User: I want to learn what makes a nanobody better against one target, edit by edit. The target is the regulatory protein YeiL from Tissierellia, possibly just one domain of it.
Target sequence: MKQIFDKEEIRRCLAESDFESCFSFSIKEDVRLYFADKGDNILKEGEKSDGFLYYMVSGRAKLFCSLSNGKTSLLDFLHKDSFIGELELLSVRKTTMGVKALSPCFLLAMPIEKYRSRLLSDACFLQILCMTLAKKEEKRIHAISSTQGFPLANRLAHFVLFAAIDGSYTELNTDASAYLGVSYRHLTQVLGEFTQYGYLKRVQGGYIITNEQALKLLADELNVE
Starting nanobody: EVQLQESGGGLVQAGGSLRLSCAASGSISSYYGVGWYRQAPGKQREVVAVITNRGRAFYVDSVKGRFTISRDNAKNTVYLQMNSLKPEDTAVYYCNVQNKDGLPLAEWGKGTLVTVSS

In silico complex, binder last:
Amino acid sequence: MKQIFDKEEIRRCLAESDFESCFSFSIKEDVRLYFADKGDNILKEGEKSDGFLYYMVSGRAKLFCSLSNGKTSLLDFLHKDSFIGELELLSVRKTTMGVKALSPCFLLAMPIEKYRSRLLSDACFLQILCMTLAKKEEKRIHAISSTQGFPLANRLAHFVLFAAIDGSYTELNTDASAYLGVSYRHLTQVLGEFTQYGYLKRVQGGYIITNEQALKLLADELNVE
Amino acid sequence: EVQLQESGGGLVQAGGSLRLSCAASGSISSYYGVGWYRQAPGKQREVVAVITNRGRAFYVDSVKGRFTISRDNAKNTVYLQMNSLKPEDTAVYYCNVQNKDGLPLAEWGKGTLVTVSS
């Protein structure tokens, strides 16, 4: 990840995002802009916080951590308007989880230490942060509930639709199996069935979606009304 | 292991209706769902609609609002009511249960041919 110092690029990214409107005070004096190319680490797992709150202007990223058994757990996908570093701001964690870019990403950043007292007393920011955390909790509740109540094909279809970029699904099977709570073998068996039924087509580096409607039908079974 | 038999296909003019039936040799309530699928000439078999063991129905966009899937557990039968039929609905229609992984069984019935003339 590299810092962009061009003031016009910073102004453009500020104007194209809602980052400034998250706060009741100006952040322009200290705001930074970063670029992460596909595959770059935005945050390396297990390192101390670098002291910044990040906000995604564009792109997609994944949040992950290592489990005690040595496997990697995919925790969430991050996109435009996602915060990064909010748990470190709230002093819930001293070391970061991993964040890796899945596409080219632009990120705005502000220093936490200079602004901590103002951030933690800013009702505007706290309302947005509370809503962000509530939405993350709802995603976790859904993921736990779906694992206990639905077949793998339904959950995998939902995951593929969620993780795909422009019809291309390139997640590692180890990440997907950890996220879905199934064995690697069971995941690859159902991926093979999806390929056999023409829902996916195997290509170098992953799969392409060849029948989005079939995947949507399976994924929609997870929705409770 | 349940056996399924499709019936009710035929020739119909565009805008017409047909009702397909899927008769099961045993209880279908132990499966996660029952689906209708279709295969047009030269194309892969594709899902059309699914009804779950909880009675919820799901449809692909191309048939939503025109087709209705329903089940009669007492008769071990699943139906597909097809209204406002179009020539592009012409296909062999199959039914199948969803296995423990949410996928159709590997074995398929003979299907029932639906032909929609313009």
How does the starting design sit?

Advisor: Both chains are numbered sequentially as shown, so these are not standard antibody numbers. The complexes are models and the binding outcomes are predictions made from them; nothing here is measured. In the starting model, the binder's CDR1 residue Tyr32 rests on the target's Pro151. Framework Val47 and CDR2 residues Val50 and Phe58 gather around the target's Leu217, with Phe58 also against Asp220 and Glu221. Framework Asp61 hydrogen-bonds to Gln213. In CDR3, Asp101 pairs with the backbone of Ala153 and hydrogen-bonds to His186, Leu103 sits among Ala153, Glu193, Phe194 and Tyr197, and Pro104 lies on Tyr197.

User: Start with CDR3. What does L105I do?

Advisor: Leu105 only grazes the target's Tyr197. Replacing it with Ile leaves computed binding about where it was, so the starting design remains the parent. Ile105 has no lasting contact with the target. The likely reason is simple: the two side chains are similar in size and equally nonpolar, and little rests on this position.

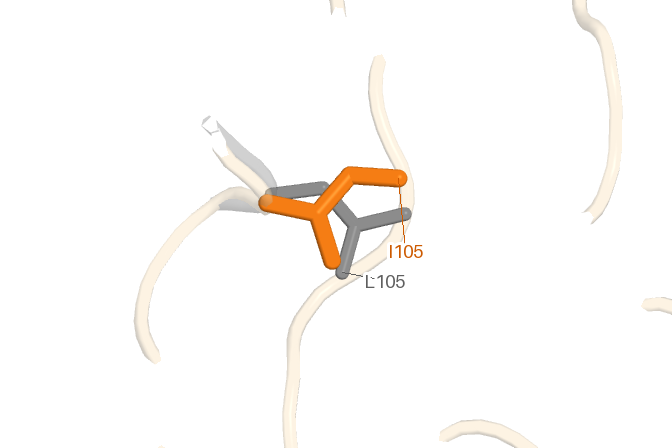
Close-up of L105I, with the old side chain in gray and the new one in orange; no target residue is close enough to be drawn. Here and below, any dashes link polar atoms that lie close in one sampled model; the text goes by what most predictions agree on, which may be fewer bonds.

User: And Y32F, in CDR1?

Advisor: Tyr32 lies against Pro151, and this replacement removes only its hydroxyl. Predicted binding is weaker, so the parent keeps Tyr32. The model gives no reliable placement for Phe32, so its contacts can't be read. Losing the polar hydroxyl may be what hurts, since the ring itself is kept.

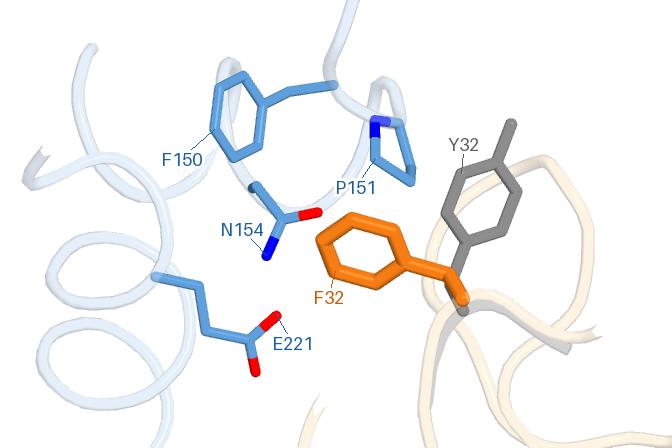
Close-up of Y32F beside the target's Phe150, Pro151, Asn154 and Glu221.

User: What about F58N in CDR2, trading an aromatic ring for a small polar group?

Advisor: Phe58 covers Leu217, Asp220 and Glu221, a patch that is part greasy and part acidic. With Asn there, the modelled interface improves, and this variant becomes the parent. Asn58 still touches Leu217 and now hydrogen-bonds to Glu221. Nearby, Arg56 gains a hydrogen bond to the backbone of Asp220, and Val60 reaches Leu217. A polar side chain probably suits the acidic edge better than a ring that cannot hydrogen-bond through its side chain.

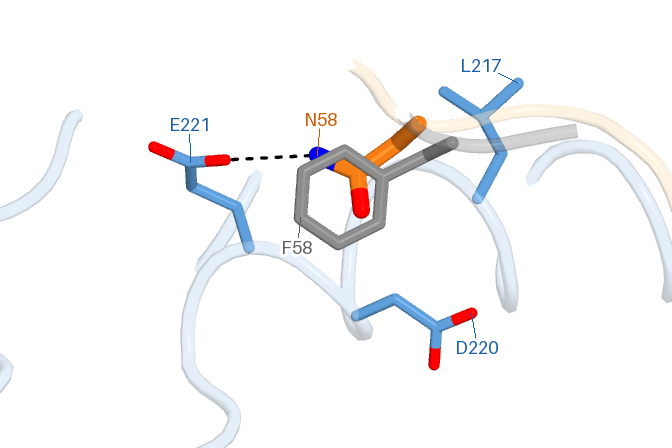
Close-up of F58N beside the target's Leu217, Asp220 and Glu221.

User: Would N58Q, with the same amide on a longer chain, behave the same way?

Advisor: Asn58 has that contact with Leu217 and the hydrogen bond to Glu221. The Gln variant is expected to reduce affinity sharply, and Asn58 stays. The modelled pose is too uncertain to show what Gln58 touches. Its amide offers the same chemistry, so polarity alone doesn't explain the drop; the extra length and flexibility may contribute.

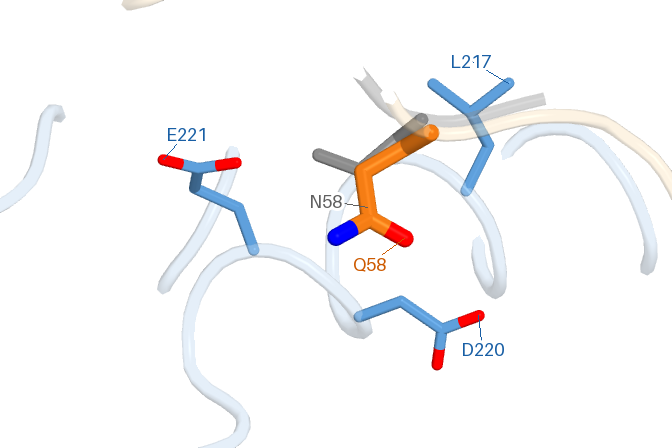
Close-up of N58Q beside the target's Leu217, Asp220 and Glu221.

User: Back to position 105: what does L105F do?

Advisor: In the current parent, Leu105 has no steady contact with the target. Computed binding goes down with Phe, so Leu105 is kept. Phe105 merely brushes Tyr197, while the surroundings shift: Leu103 still touches Tyr197 and Asp101 meets Val190, but Asp101 also comes near Glu193, which carries the same charge. Asn58 loses Leu217, and Arg56 loses a hydrogen bond to the backbone of Asn223. The bulkier ring may be disturbing its neighbors for little contact of its own.

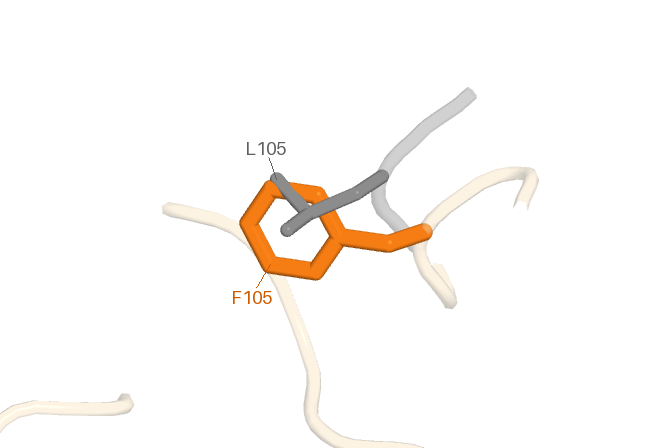
Close-up of L105F; no target residue is close enough to be drawn.

User: Y32T next?

Advisor: In this parent, Tyr32 touches Pro151 and also hydrogen-bonds to Glu221. Thr keeps a hydroxyl but gives up the ring and most of the reach. The variant is predicted to bind far more weakly, and the parent is unchanged. No trustworthy pose emerges for Thr32. The side chain is probably too small to replace what Tyr32 does here.

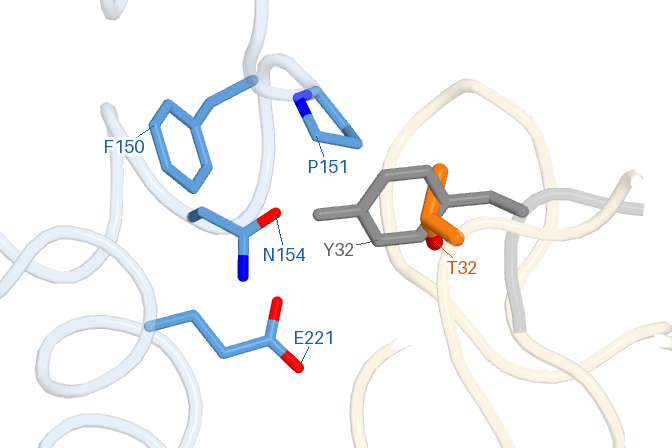
Close-up of Y32T beside the target's Phe150, Pro151, Asn154 and Glu221.

User: How about N58Y, which brings back a ring but with a hydroxyl?

Advisor: It would replace the Asn58 that touches Leu217 and hydrogen-bonds to Glu221. The modelled interface deteriorates badly, so Asn58 stays. The model can't place Tyr58 with confidence. A large aromatic side chain seems a poor fit for this spot, even with a polar group attached.

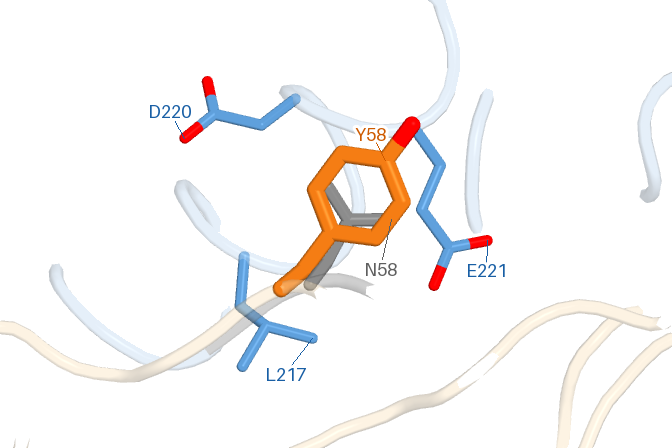
Close-up of N58Y beside the target's Leu217, Asp220 and Glu221.

User: And N58R, which puts a positive charge near those acids?

Advisor: The same two Asn58 contacts are at stake, with Leu217 and Glu221. Predicted binding barely moves, and the parent is retained. Arg58 lies against Asp220 instead. Attraction between its positive charge and the acidic patch may make up for the contacts Asn58 provided.

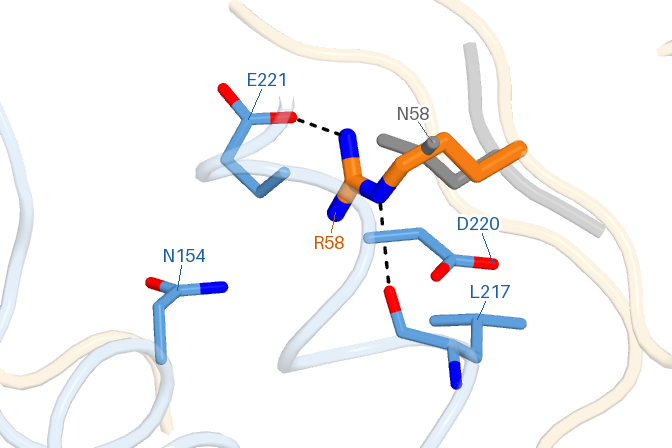
Close-up of N58R beside the target's Asn154, Leu217, Asp220 and Glu221.

User: What does Y31F do, next door to Tyr32?

Advisor: Tyr31 has no steady contact with the target. Even so, the variant is predicted to bind more weakly, and Tyr31 is kept. Phe31 makes no steady contact either, so the contacts don't explain the loss. An indirect role for the hydroxyl is possible but not shown.

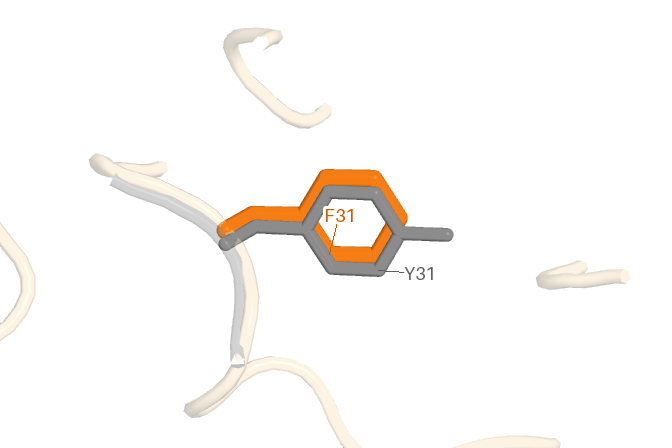
Close-up of Y31F; no target residue is close enough to be drawn.

User: Then L103F, in the middle of the CDR3 contact?

Advisor: Leu103 nestles among Ala153, Val190, Glu193 and Phe194. Replacing it with Phe is expected to reduce affinity by a wide margin, so the parent keeps Leu103. Phe103 has no dependable modelled position. The site is already nonpolar, so size is the likelier problem: the ring may be too bulky for the space Leu fills.

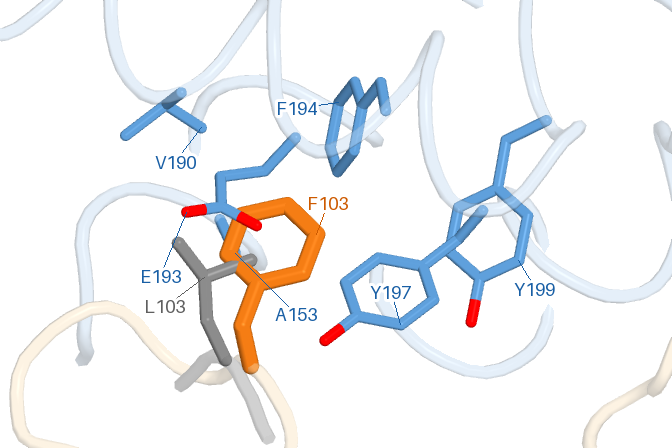
Close-up of L103F beside the target's Ala153, Val190, Glu193, Phe194, Tyr197 and Tyr199.

User: And P104E, right beside it?

Advisor: Pro104 lies on the target's Tyr197. With Glu, computed binding falls steeply, and Pro104 remains in the parent. The new side chain's pose is unreliable. Losing proline's compact, nonpolar ring against Tyr197 is a plausible cause.

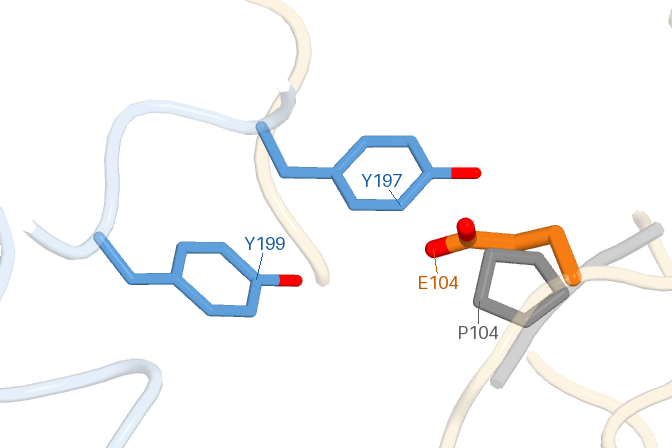
Close-up of P104E, with the variant laid onto the earlier design's pose, beside the target's Tyr197 and Tyr199.

User: What about T52H in CDR2?

Advisor: Thr52 makes only slight contact with Glu221. The His variant comes out with weaker predicted binding, so Thr52 is kept. His52 actually lies more fully against Glu221, which shows that more contact need not mean a better design. The larger ring may cost more in fit than it gains.

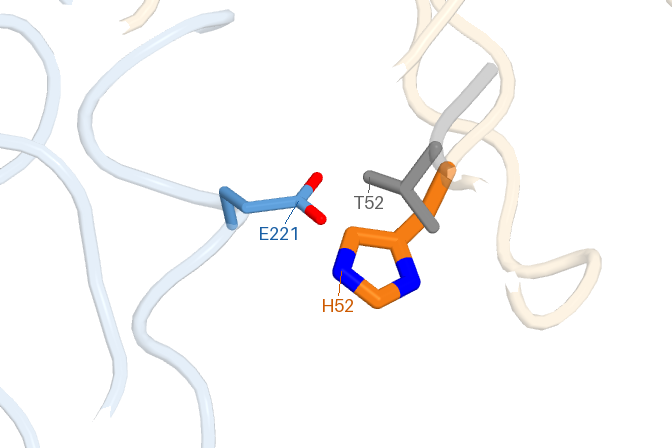
Close-up of T52H beside the target's Glu221.

User: Q98L swaps a polar residue for a greasy one at the start of CDR3. What happens?

Advisor: Gln98 lightly touches Leu218. With Leu, predicted binding is stronger, and this variant becomes the parent, carrying F58N and Q98L. Leu98 itself has no steady contact with the target. Elsewhere, Asn58 now meets Asp220, and Ser62 hydrogen-bonds to Gln213 through both backbone and side chain, while Asp61 loses a hydrogen bond to Gln213. The gain therefore looks indirect, and the contacts don't settle its cause.

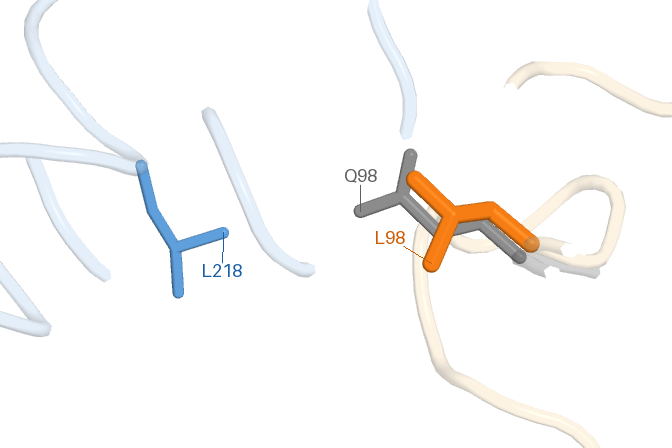
Close-up of Q98L beside the target's Leu218.

User: Now R56N, which removes a positive charge?

Advisor: Arg56 looks busy: it forms a salt bridge with Glu221 and hydrogen-bonds to the backbone of Asp220, Glu221 and Asn223. Yet computed binding stays about level with Asn, and the parent stands. Asn56 has only a glancing contact with Glu221. Perhaps Arg56's contacts add little on balance, despite their number.

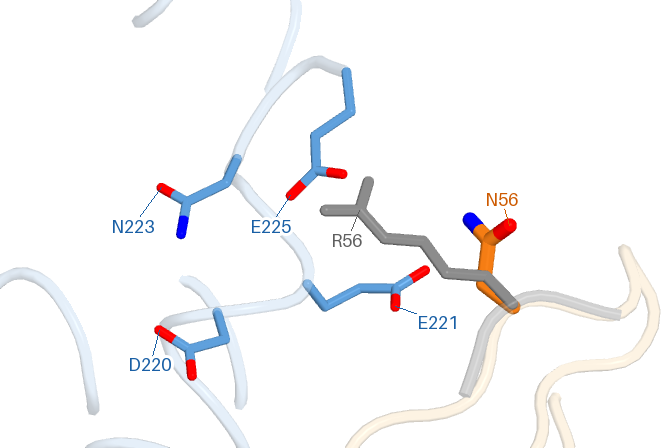
Close-up of R56N beside the target's Asp220, Glu221, Asn223 and Glu225.

User: Y32E puts a negative charge near Glu221. How does that turn out?

Advisor: Tyr32 touches Pro151 and hydrogen-bonds to Glu221. The Glu variant is predicted to bind more tightly, and it becomes the parent. Glu32 keeps Pro151 but not the bond to Glu221. Around it, Thr52 gains a hydrogen bond to Glu221, and Gln44 gains one to the backbone of Tyr197. In exchange, Arg56 loses its salt bridge with Glu221 and the hydrogen bond to that residue's backbone, and Glu46 loses a hydrogen bond to Asn211. Like charges would normally argue against this replacement, so the rearranged neighbors may matter more, though the contacts don't prove it.

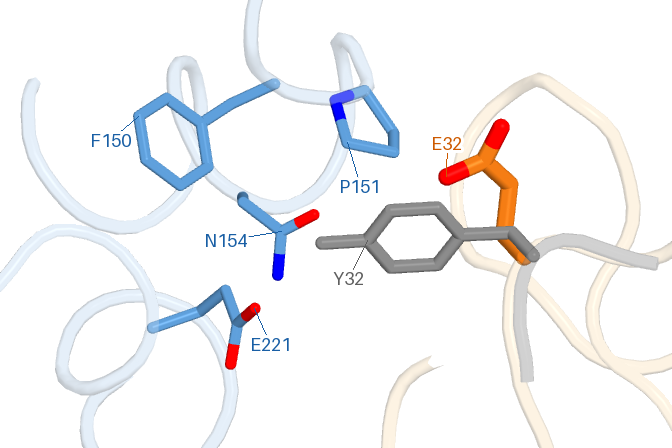
Close-up of Y32E beside the target's Phe150, Pro151, Asn154 and Glu221.

User: And P104M, a nonpolar replacement for the proline?

Advisor: Pro104 lies on Tyr197 and hydrogen-bonds to it through its own backbone. The modelled interface deteriorates severely with Met, so Pro104 stays. Met104 can't be placed reliably. Because Met is nonpolar too, greasiness alone is evidently not enough; proline's compact ring again seems to matter.

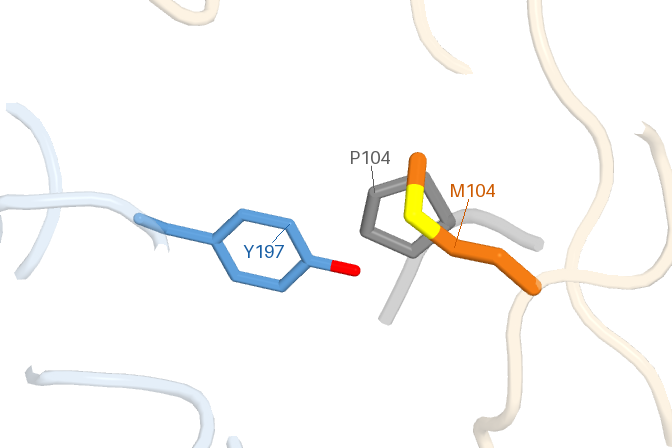
Close-up of P104M, with the variant laid onto the earlier design's pose, beside the target's Tyr197.

User: So which design comes out best overall?

Advisor: The one carrying Y32E/F58N/Q98L, which is predicted to bind far more tightly than the starting design. Its modelled interface earns only moderate confidence.
Final design: EVQLQESGGGLVQAGGSLRLSCAASGSISSYEGVGWYRQAPGKQREVVAVITNRGRANYVDSVKGRFTISRDNAKNTVYLQMNSLKPEDTAVYYCNVLNKDGLPLAEWGKGTLVTVSS

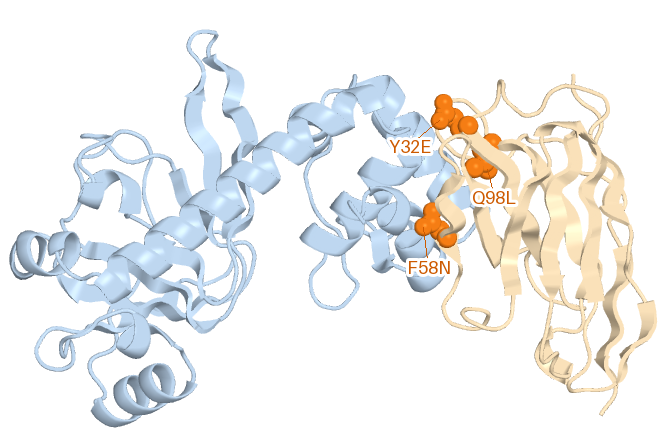
The whole final complex, with the target in pale blue, the binder in pale orange, and the side chains that differ from the start as orange spheres.

User: What does this target want from a binder, then?

Advisor: The predictions favor a compact, nonpolar CDR3 tip: Leu103 among Ala153, Glu193, Phe194 and Tyr197, and Pro104 on Tyr197. Avoid Phe at 103, and Glu or Met at 104. Beside it, Asp101 bonds with Ala153 and His186, while Val47 and Val50 cover Leu217 and Asp61 holds Gln213; these four were never varied, so their importance is inferred from contacts alone.

Facing Asp220 and Glu221, position 58 favors Asn, with Arg about as good. Phe is worse, and Gln and Tyr are much worse, so neither polarity nor size is a sufficient guide. At 32, Glu is favored over Tyr, while Phe and especially Thr do poorly. Keep Thr52 rather than His. Position 56 accepts Arg or Asn.

Some positions matter without touching the target much. Leu at 98 is favored over Gln, and Tyr31 over Phe, for reasons the contacts leave open. At 105, Leu and Ile are equivalent, but Phe is best avoided. The broader lesson is to respect fit at the CDR3 tip and polarity near the acids, and not to judge a replacement by its contact count alone.